Side-chain changes in a nanobody against a plant superoxide dismutase

A surface built of strands and loops asks a binder to cover exposed hydrophobic groups while satisfying the backbone and charged side chains beside them. Here that surface belongs to superoxide dismutase from a flowering plant (Mesangiospermae), and the binder is a nanobody. All structures and effects on binding are computed rather than measured, reflecting how a structure prediction model judges the interface.

Target sequence: MKAANGNPKGVALIIGDNNVRGSLQFLQHPNGTTHVTGRITGLSPGFHGFHIHAFGDTTNGCNSTGPHFNPLKKDHGAPSDDERHAGDLGNIVAGPDGVAEISIRDTQIPLTGVHSIIGRAVVVHADPDDLGKGGHELSKSTGNAGARIACETYTDTNYKSIPNGHTRSVSTERSYTENKNKNKTEQSYS

Starting nanobody: QVQLQESGGGLVQAGESLRLSCAASGGTSSLRTMGWFRQAPGKEREFVASIFVGNGVPYAMDFVKGRFTISRDNSKNTLYLQMNSLKPEDTAVYYCAASEQSTISESPSYYDYWGQGTQVTVSS

Backbone model:
Amino acid sequence: MKAANGNPKGVALIIGDNNVRGSLQFLQHPNGTTHVTGRITGLSPGFHGFHIHAFGDTTNGCNSTGPHFNPLKKDHGAPSDDERHAGDLGNIVAGPDGVAEISIRDTQIPLTGVHSIIGRAVVVHADPDDLGKGGHELSKSTGNAGARIACETYTDTNYKSIPNGHTRSVSTERSYTENKNKNKTEQSYS
Amino acid sequence: QVQLQESGGGLVQAGESLRLSCAASGGTSSLRTMGWFRQAPGKEREFVASIFVGNGVPYAMDFVKGRFTISRDNSKNTLYLQMNSLKPEDTAVYYCAASEQSTISESPSYYDYWGQGTQVTVSS
């Protein structure tokens, strides 16, 4: 890991229904590729849609994370398609033990700049992403991937409430900087 | 360095079967997916099927579902493609491919390592 040389990196702690849990690391390389690694457990066996959603807001569970991150206003697609949302990372696959191992390289999810995914949310879906090819009314929007069963959540020791009772994911920017590697939340582990 | 070597190709008649093998050697602990592509004369390389190395979950294209089965023997680091009910349109060079990525992709650019290929010819 080259954190000391200024390569951007980040973390996402995944919490979901039915004891879905996981952690992911993001490392952006100088060539513009972001490498996403980690594992997620507690999943039903099979394929699960895996996307970056626009808002790192988990105040209503994963439902408040908004649509797929889509700064270029394109249709949903596979990661290899030119026509895709920036957040379209395809599927992860859980084996019979409910574990998905993740190692993804992608060029549309940078950690810096105007299209940065810092402050956005990683979301795991109940069903397979049809990669825009399913012929369904949702194929070109969500990939017909179904419910949001787990998502990125983040709270560090600087966690705060705002006056109207909203809580915020304390920006993944704090976890993504070289000198802020706090990714624990007691609420997320229970 | 990861090296892949295919074997098991040959000439068969339509309706017959073949089993392709791909032996992987070198630093294989980083591999996340392995798969098969094929290339018919005058055509682009085409994805056939892949398998996740860690959990053995397969994925195959519709045009081969029910006829081809991908599998892997972890103890031998060997990938297989069982090809049944072969048709003349299955004639191609079959390539073994491997990736350090966990994403299923039909695109050759997602695969880091490639074998030299084995010829499969299906006569009518």
């Amino acid at each position: 890991m080259k954190a000391a040389n200024g390569n951007p990196k980040g973390v996402a702690l995944i919490i979901g229904d039915n004891n879905v849990r996981g952690s992911l690391q993001f490392l952006q390389h100088p060539n513009g590729t972001t490498h996403v690694t980690g594992r997620i457990t507690g999943l039903s066996p099979g394929f699960h849609g895996f996307h970056i959603h626009a808002f790192g807001d988990t105040t209503n569970g994963c439902n408040s994370t908004g649509p797929h991150f889509n700064p270029l206003k394109k249709d949903h697609g596979a990661p290899s398609d030119d026509e895709r949302h920036a957040g379209d990372l395809g599927n992860i696959v859980a084996g019979p033990d409910g574990v998905a191992e993740i190692s993804i390289r992608d060029t549309q999810i940078p950690l810096t700049g105007v299209h940065s995914i810092i402050g956005r949310a990683v979301v795991v879906h109940a069903d397979p992403d049809d990669l825009g090819k399913g012929g369904h009314e949702l194929s070109k929007s969500t990939g017909n991937a179904g419910a949001r069963i787990a998502c990125e959540t983040y709270t560090d020791t600087n966690y705060k409430s705002i006056p109207n009772g909203h809580t915020r994911s304390v920006s993944t920017e704090r976890s993504y900087t070289e000198n802020k590697n706090k990714n624990k939340t007691e609420q997320s582990y229970s | 360095q990861v090296q892949l070597q295919e074997s098991g190709g040959g000439l068969v008649q339509a309706g017959e079967s073949l089993r392709l093998s791909c032996a992987a050697s070198g630093g294989t602990s980083s591999l996340r997916t392995m798969g098969w592509f094929r290339q018919a004369p005058g055509k682009e390389r085409e994805f056939v099927a892949s398998i996740f190395v860690g959990n053995g979950v397969p994925y195959a294209m519709d045009f081969v579902k029910g006829r081809f089965t991908i599998s892997r023997d972890n103890s031998k680091n060997t990938l297989y493609l069982q090809m049944n009910s072969l048709k003349p349109e299955d004639t191609a060079v079959y390539y073994c491919a491997a990736s350090e990525q966990s994403t299923i992709s039909e695109s050759p650019s997602y695969y880091d390592y490639w074998g030299q290929g084995t010829q499969v010819t299906v006569s009518s």

Numbering is sequential along each chain and follows no antibody scheme. All changes are in the binder, and each design is made from and compared with the running best, initially the starting nanobody.

Design 1 makes T103S, S105R and S107R in CDR3. Binder Thr103 grazes target Ser103 and Ile104, and both serines brush target Ser80. Predicted affinity decreases sharply, and the model cannot place the binder reliably. Two arginines may be too bulky or too positive here.

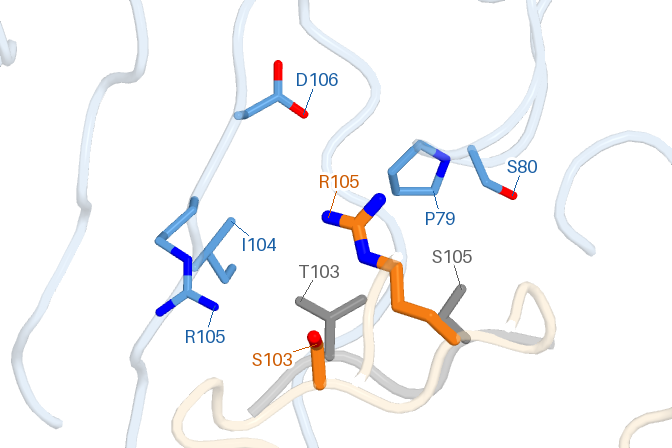
S105R and T103S laid onto the starting pose near target Ser80 and Ile104, with old side chains gray, new ones orange and target residues blue. Dashes in these pictures mark polar contacts in a single prediction; the discussion ignores those that don't recur across predictions.

Design 2 combines I104L, Y110L and D112N in CDR3. The original residues respectively touch target Phe47, rest on target Pro79 and Ser80, and form a salt bridge with target Arg105. The set is predicted to be very harmful, leaving no dependable pose. Losing the ring or the charge could be responsible.

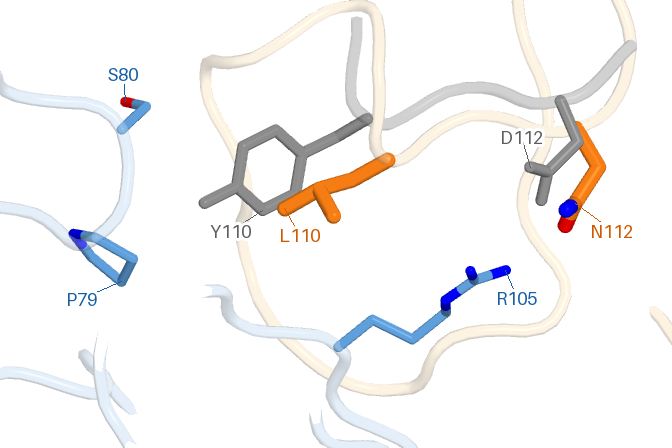
Y110L and D112N with target Pro79, Ser80 and Arg105.

Design 3 carries T103I, S105D and Y110F, altering two light contacts and the ring on target Pro79 and Ser80. It is predicted to be harmless but offers no gain and is not kept. Binder Ile103 meets target Pro79, binder Phe110 preserves the ring's packing, and binder Asp105 hydrogen-bonds to the side chain and backbone of target Ser80. Gains and costs may cancel.

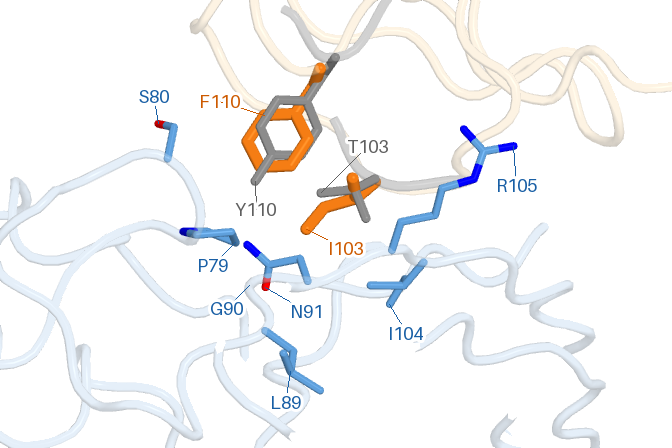
Y110F and T103I with target Pro79, Ser80 and Asn91.

Design 4 joins R32Q in CDR1 to Q101N and Y110F. Binder Arg32 skims target Ser103, while binder Gln101 lies against target Arg105 and bonds to its backbone. The design comes out behind in the prediction. Binder Asn101 keeps that bond, but binder Phe110 leaves target Pro79 and binder Glu100 loses its backbone bond to target Ser103. These shifts identify no single cause.

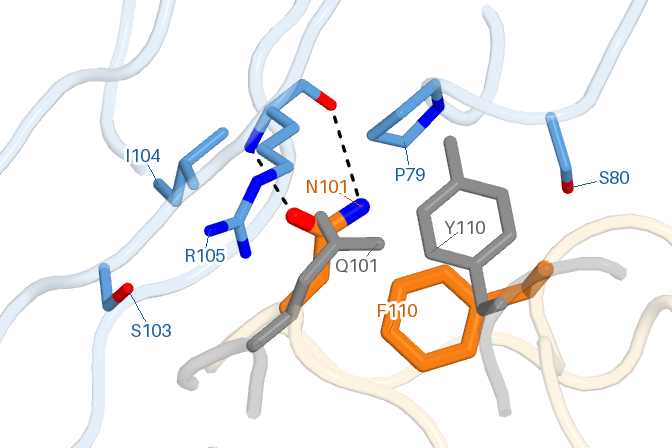
Q101N and Y110F with target Pro79, Ser80 and Arg105.

Design 5 introduces E100R, S102Y and I104L. Binder Glu100 bonds to target Ser103, with which binder Ser102 pairs backbone to backbone. Predicted affinity is far lower, and placement is uncertain. Repulsion between the new arginine and target Arg105 is one possibility.

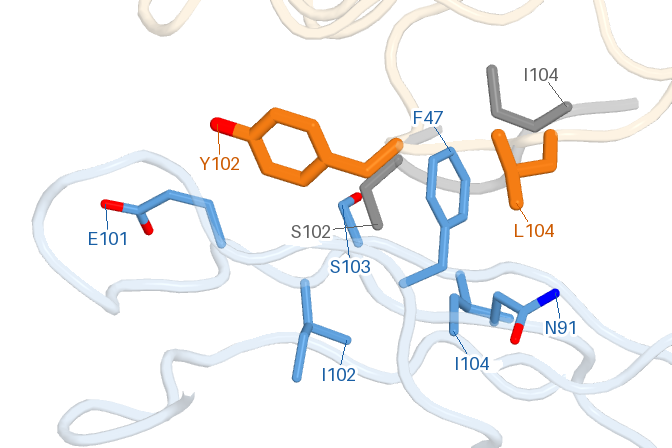
S102Y and I104L laid onto the starting pose near target Phe47 and Ser103.

Design 6 makes F52W, Y59R and S105F. In CDR2, Phe52 and Tyr59 both lean on target Phe47, and Phe52 also covers target Val93. Predicted affinity decreases greatly, with no convincing complex. A larger ring and a new charge may disrupt this hydrophobic cluster.

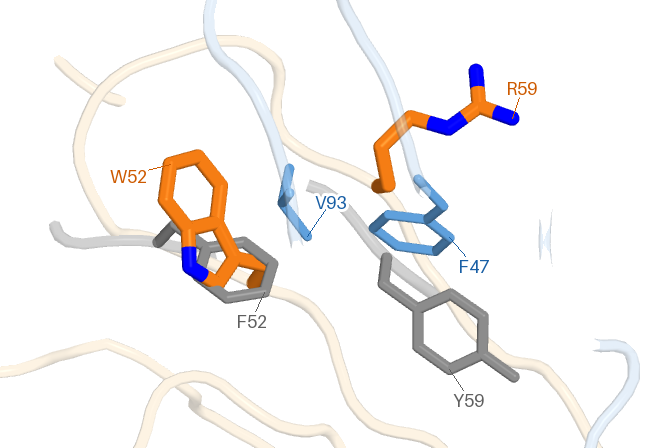
F52W and Y59R with target Phe47 and Val93.

Design 7 combines V57D, T103L and E106D. Binder Val57 sits on target Val93, and binder Glu106 pairs with target Lys133. It comes out far behind in the prediction and has no reliable pose. A carboxylate against valine is plausibly costly.

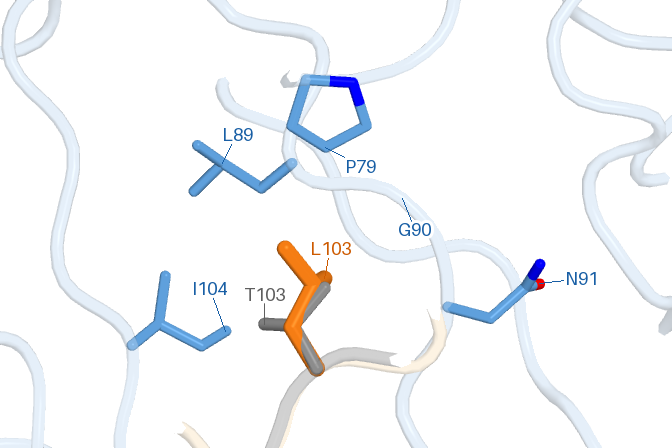
T103L with target Pro79, Leu89 and Asn91.

Design 8 carries N55G, S102D and Y110F. Binder Asn55 touches target Gly95, and binder Ser102 lies along target Ile102 and Ser103. The changes are predicted to be very harmful, and the pose is unresolved. The aspartate may be repelled by nearby target Glu101.

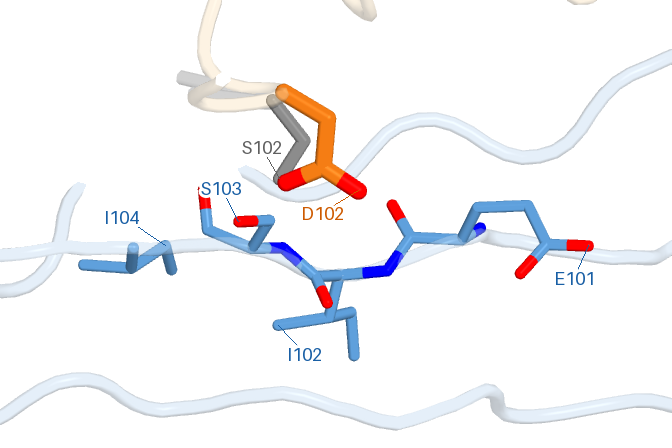
S102D laid onto the starting pose beside target Glu101 and Ser103.

Design 9 makes Y59R, S102D and D112E, at positions contacting target Phe47, Ser103 and Arg105, respectively. Predicted affinity is much lower, without a trustworthy pose. Either newly introduced charge could be at fault.

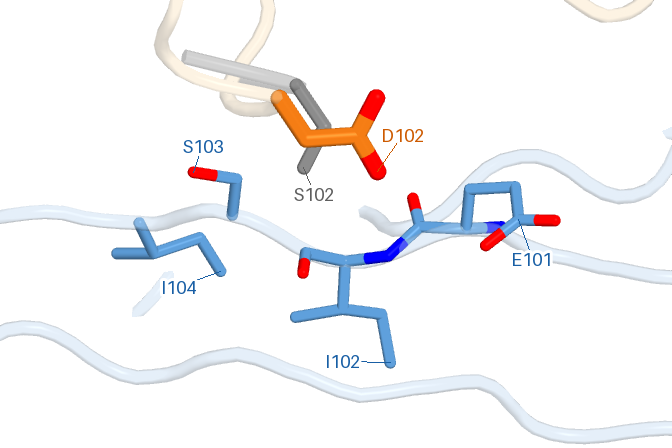
S102D laid onto the starting pose along target Glu101 to Ile104.

Design 10 alters CDR2 with F52L, N55L and V57P, where the old residues cover target Phe47, Val93 and Gly95. Predicted affinity decreases steeply, and no clear pose emerges. Removing a ring and constraining the backbone with proline may spoil the fit.

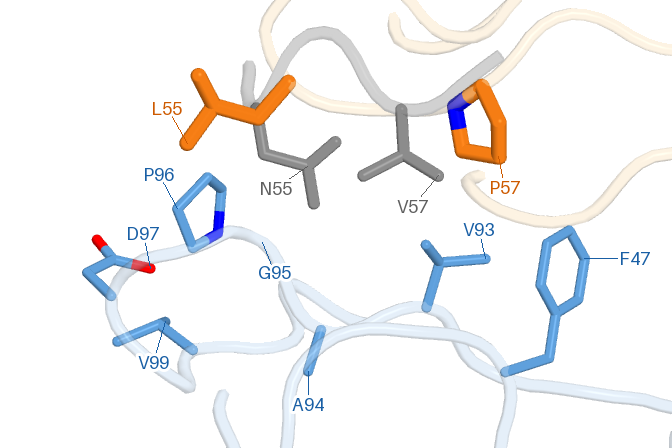
N55L and V57P with target Phe47, Val93 and Gly95.

Design 11 introduces F52P, I104L and E106L, replacing two partners of target Phe47 and the partner of target Lys133. It comes out far behind in the prediction and cannot be placed with confidence. The missing ring and salt bridge are plausible causes.

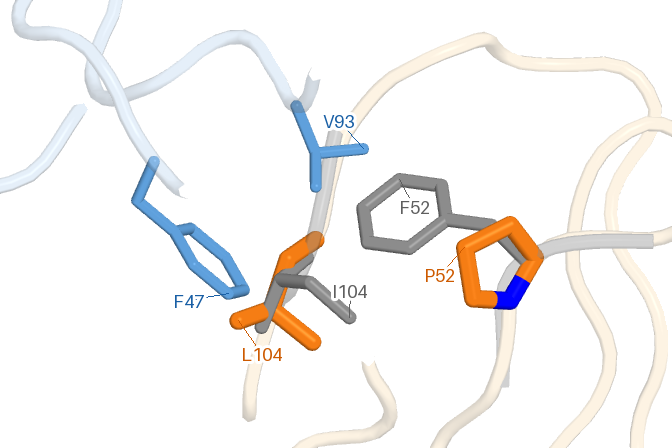
F52P and I104L laid onto the starting pose near target Phe47 and Val93.

Design 12 combines S102I, Y110R and D112T, at positions facing target Ser103, Pro79 and Arg105, respectively. This is predicted to be strongly harmful. No credible pose remains to explain why, though three separate contact regions are altered at once.

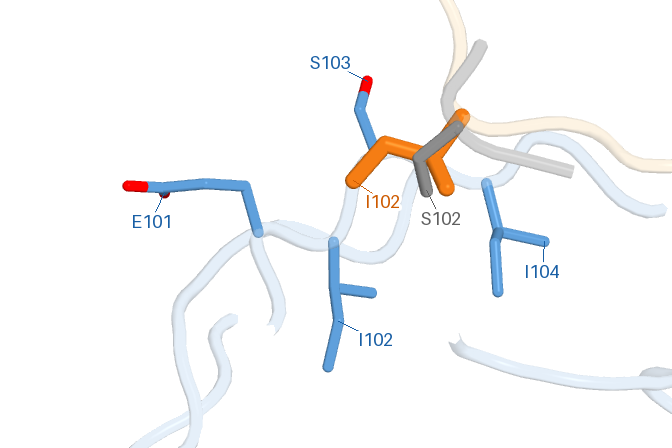
S102I laid onto the starting pose beside target Ile102 and Ser103.

Design 13 makes P58T, I104L and S105D. Binder Pro58 grazes target Phe47, binder Ile104 presses against it, and binder Ser105 brushes target Ser80. Predicted affinity increases, and all three changes enter the running best. Binder Leu104 stays on target Phe47, so leucine alone is unlikely to explain the earlier losses. Binder Asp105 bonds to the side chain and backbone of target Ser80, both suitable donors for a carboxylate. The binder's unchanged Thr103 gains bonds to the backbone of target Leu89 and Asn91. Design 3 also has Asp105 but lacks this threonine, suggesting that the polar contacts help together.

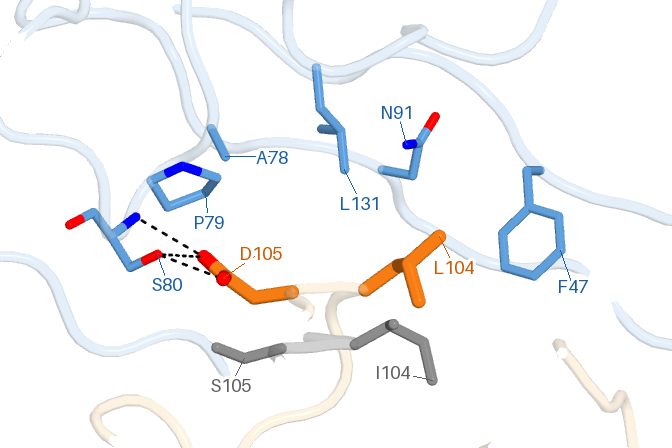
I104L and S105D with target Phe47, Ser80 and Leu131.

Design 14 carries R32P, E100D and S102R. Binder Arg32 skims target Ser103, binder Glu100 now pairs with target Arg105, and binder Ser102 bonds to the backbone of target Glu101 and Ser103. Predicted affinity is about unchanged, so the running best stays. Binder Asp100 retains the salt bridge, while binder Arg102 keeps the backbone pairing and reaches target Val93 and Glu101. Position 102 apparently has room for a long, flexible side chain.

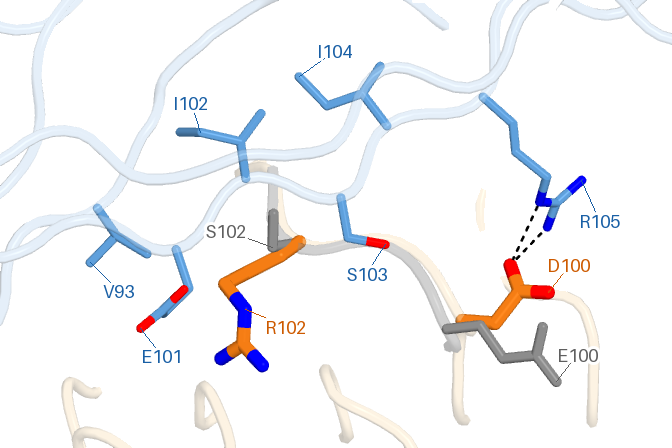
S102R and E100D with target Val93, Glu101 and Arg105.

Design 15 introduces F52H, Q101N and S109D. The old residues respectively cover target Phe47 and Val93, engage target Arg105, and lightly touch target Ser80. Predicted affinity is lower. Binder His52 misses target Phe47, binder Asp109 finds no lasting partner, and binder Thr103 loses its bonds to the target backbone. The smaller, more polar ring probably suits the hydrophobic patch less well.

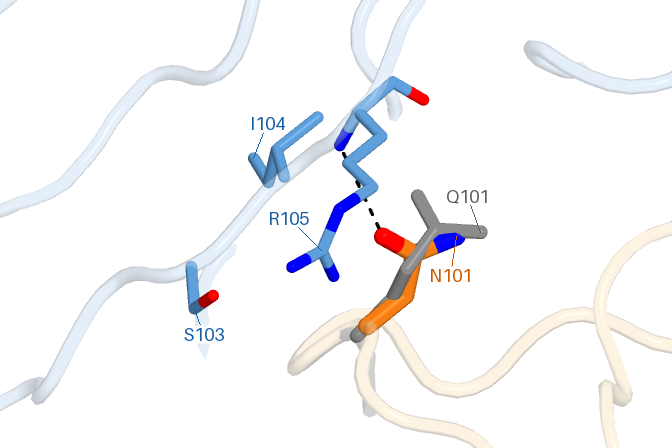
Q101N with target Ser103, Ile104 and Arg105.

Design 16 combines Q101N, S109N and Y110F, where the old residues contact target Arg105 and the target's Pro79–Ser80 loop. It comes out ahead in the prediction and becomes the running best. Binder Asn101 adds packing against target Ile104, binder Arg32 settles on target Ser103, and binder Ser107 bonds to target Ser80. However, binder Phe110 only grazes the target, binder Asp112 loses its salt bridge, and binder Glu100 and Ser102 give up some hydrogen bonding. The contacts do not clearly explain the gain. Design 4 shares Q101N and Y110F, so context or S109N may matter.

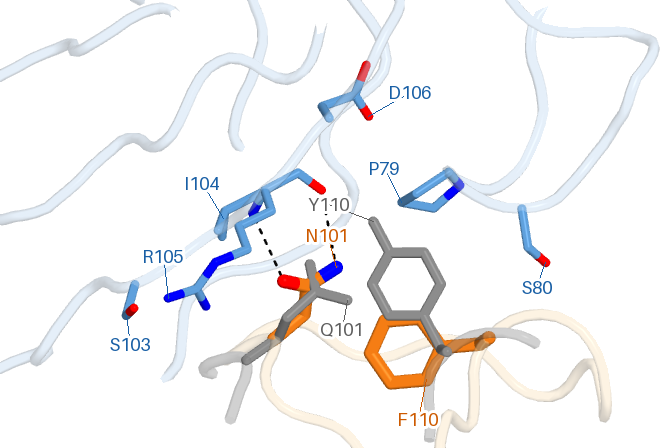
Q101N and Y110F with target Ser80, Ile104 and Arg105.

Design 17 makes R32Q, T103I and P108V. Binder Arg32 rests on target Ser103, binder Thr103 bonds to target Leu89 and Asn91, and binder Pro108 has no stable contact. The set is predicted to be harmful. Binder Ile103 packs against target Pro79, Asn91 and Ile104 but lacks threonine's hydrogen-bonding hydroxyl, a likely cost. R32Q, shared with design 4, may also contribute.

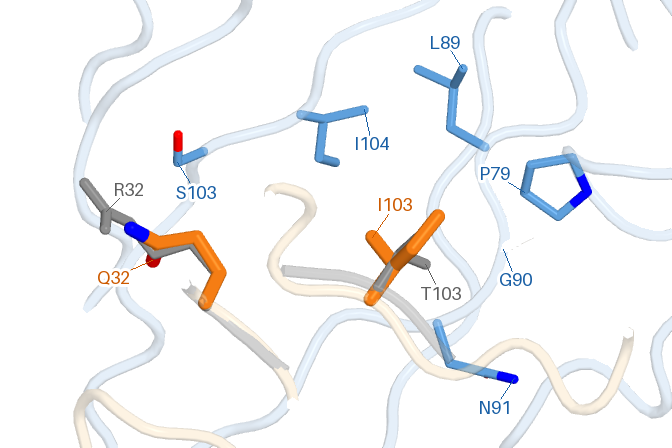
T103I and R32Q with target Leu89, Asn91 and Ser103.

The overall best is design 16, which carries P58T, Q101N, I104L, S105D, S109N and Y110F. Its interface is confidently modelled, and its predicted affinity is far higher than that of the start.

Final nanobody: QVQLQESGGGLVQAGESLRLSCAASGGTSSLRTMGWFRQAPGKEREFVASIFVGNGVTYAMDFVKGRFTISRDNSKNTLYLQMNSLKPEDTAVYYCAASENSTLDESPNFYDYWGQGTQVTVSS

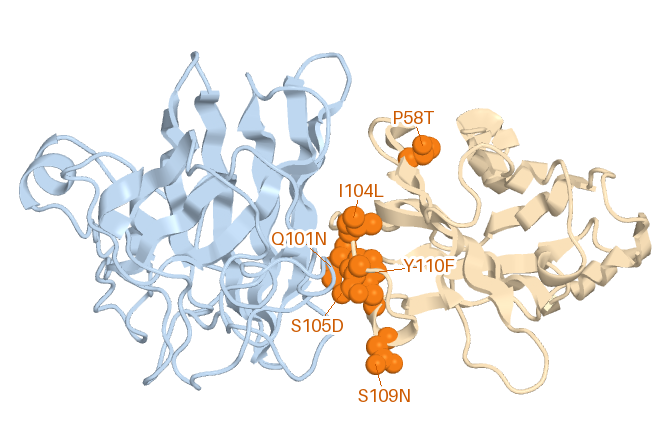
The final complex, with the target pale blue, the binder pale orange and side chains that differ from the start as orange spheres.

Because changes always come in groups, preferences at single positions remain inferences. The predictions favor hydrophobic cover for target Phe47 and Val93 from binder Phe52, Val57, Tyr59 and Leu104, the last also reaching target Leu131. In CDR3 they favor an acid at 100 facing target Arg105, an amide at 101 bonding to that arginine's backbone, and serine or arginine at 102 preserving backbone pairing with target Ser103. They also favor binder Thr103 for the backbone of target Leu89 and Asn91, and binder Asp105 and Ser107 for target Ser80. They disfavor charge or proline in the hydrophobic cluster and, along CDR3, arginine at 100, aspartate, tyrosine or isoleucine at 102, and bulky residues at 105 and 107.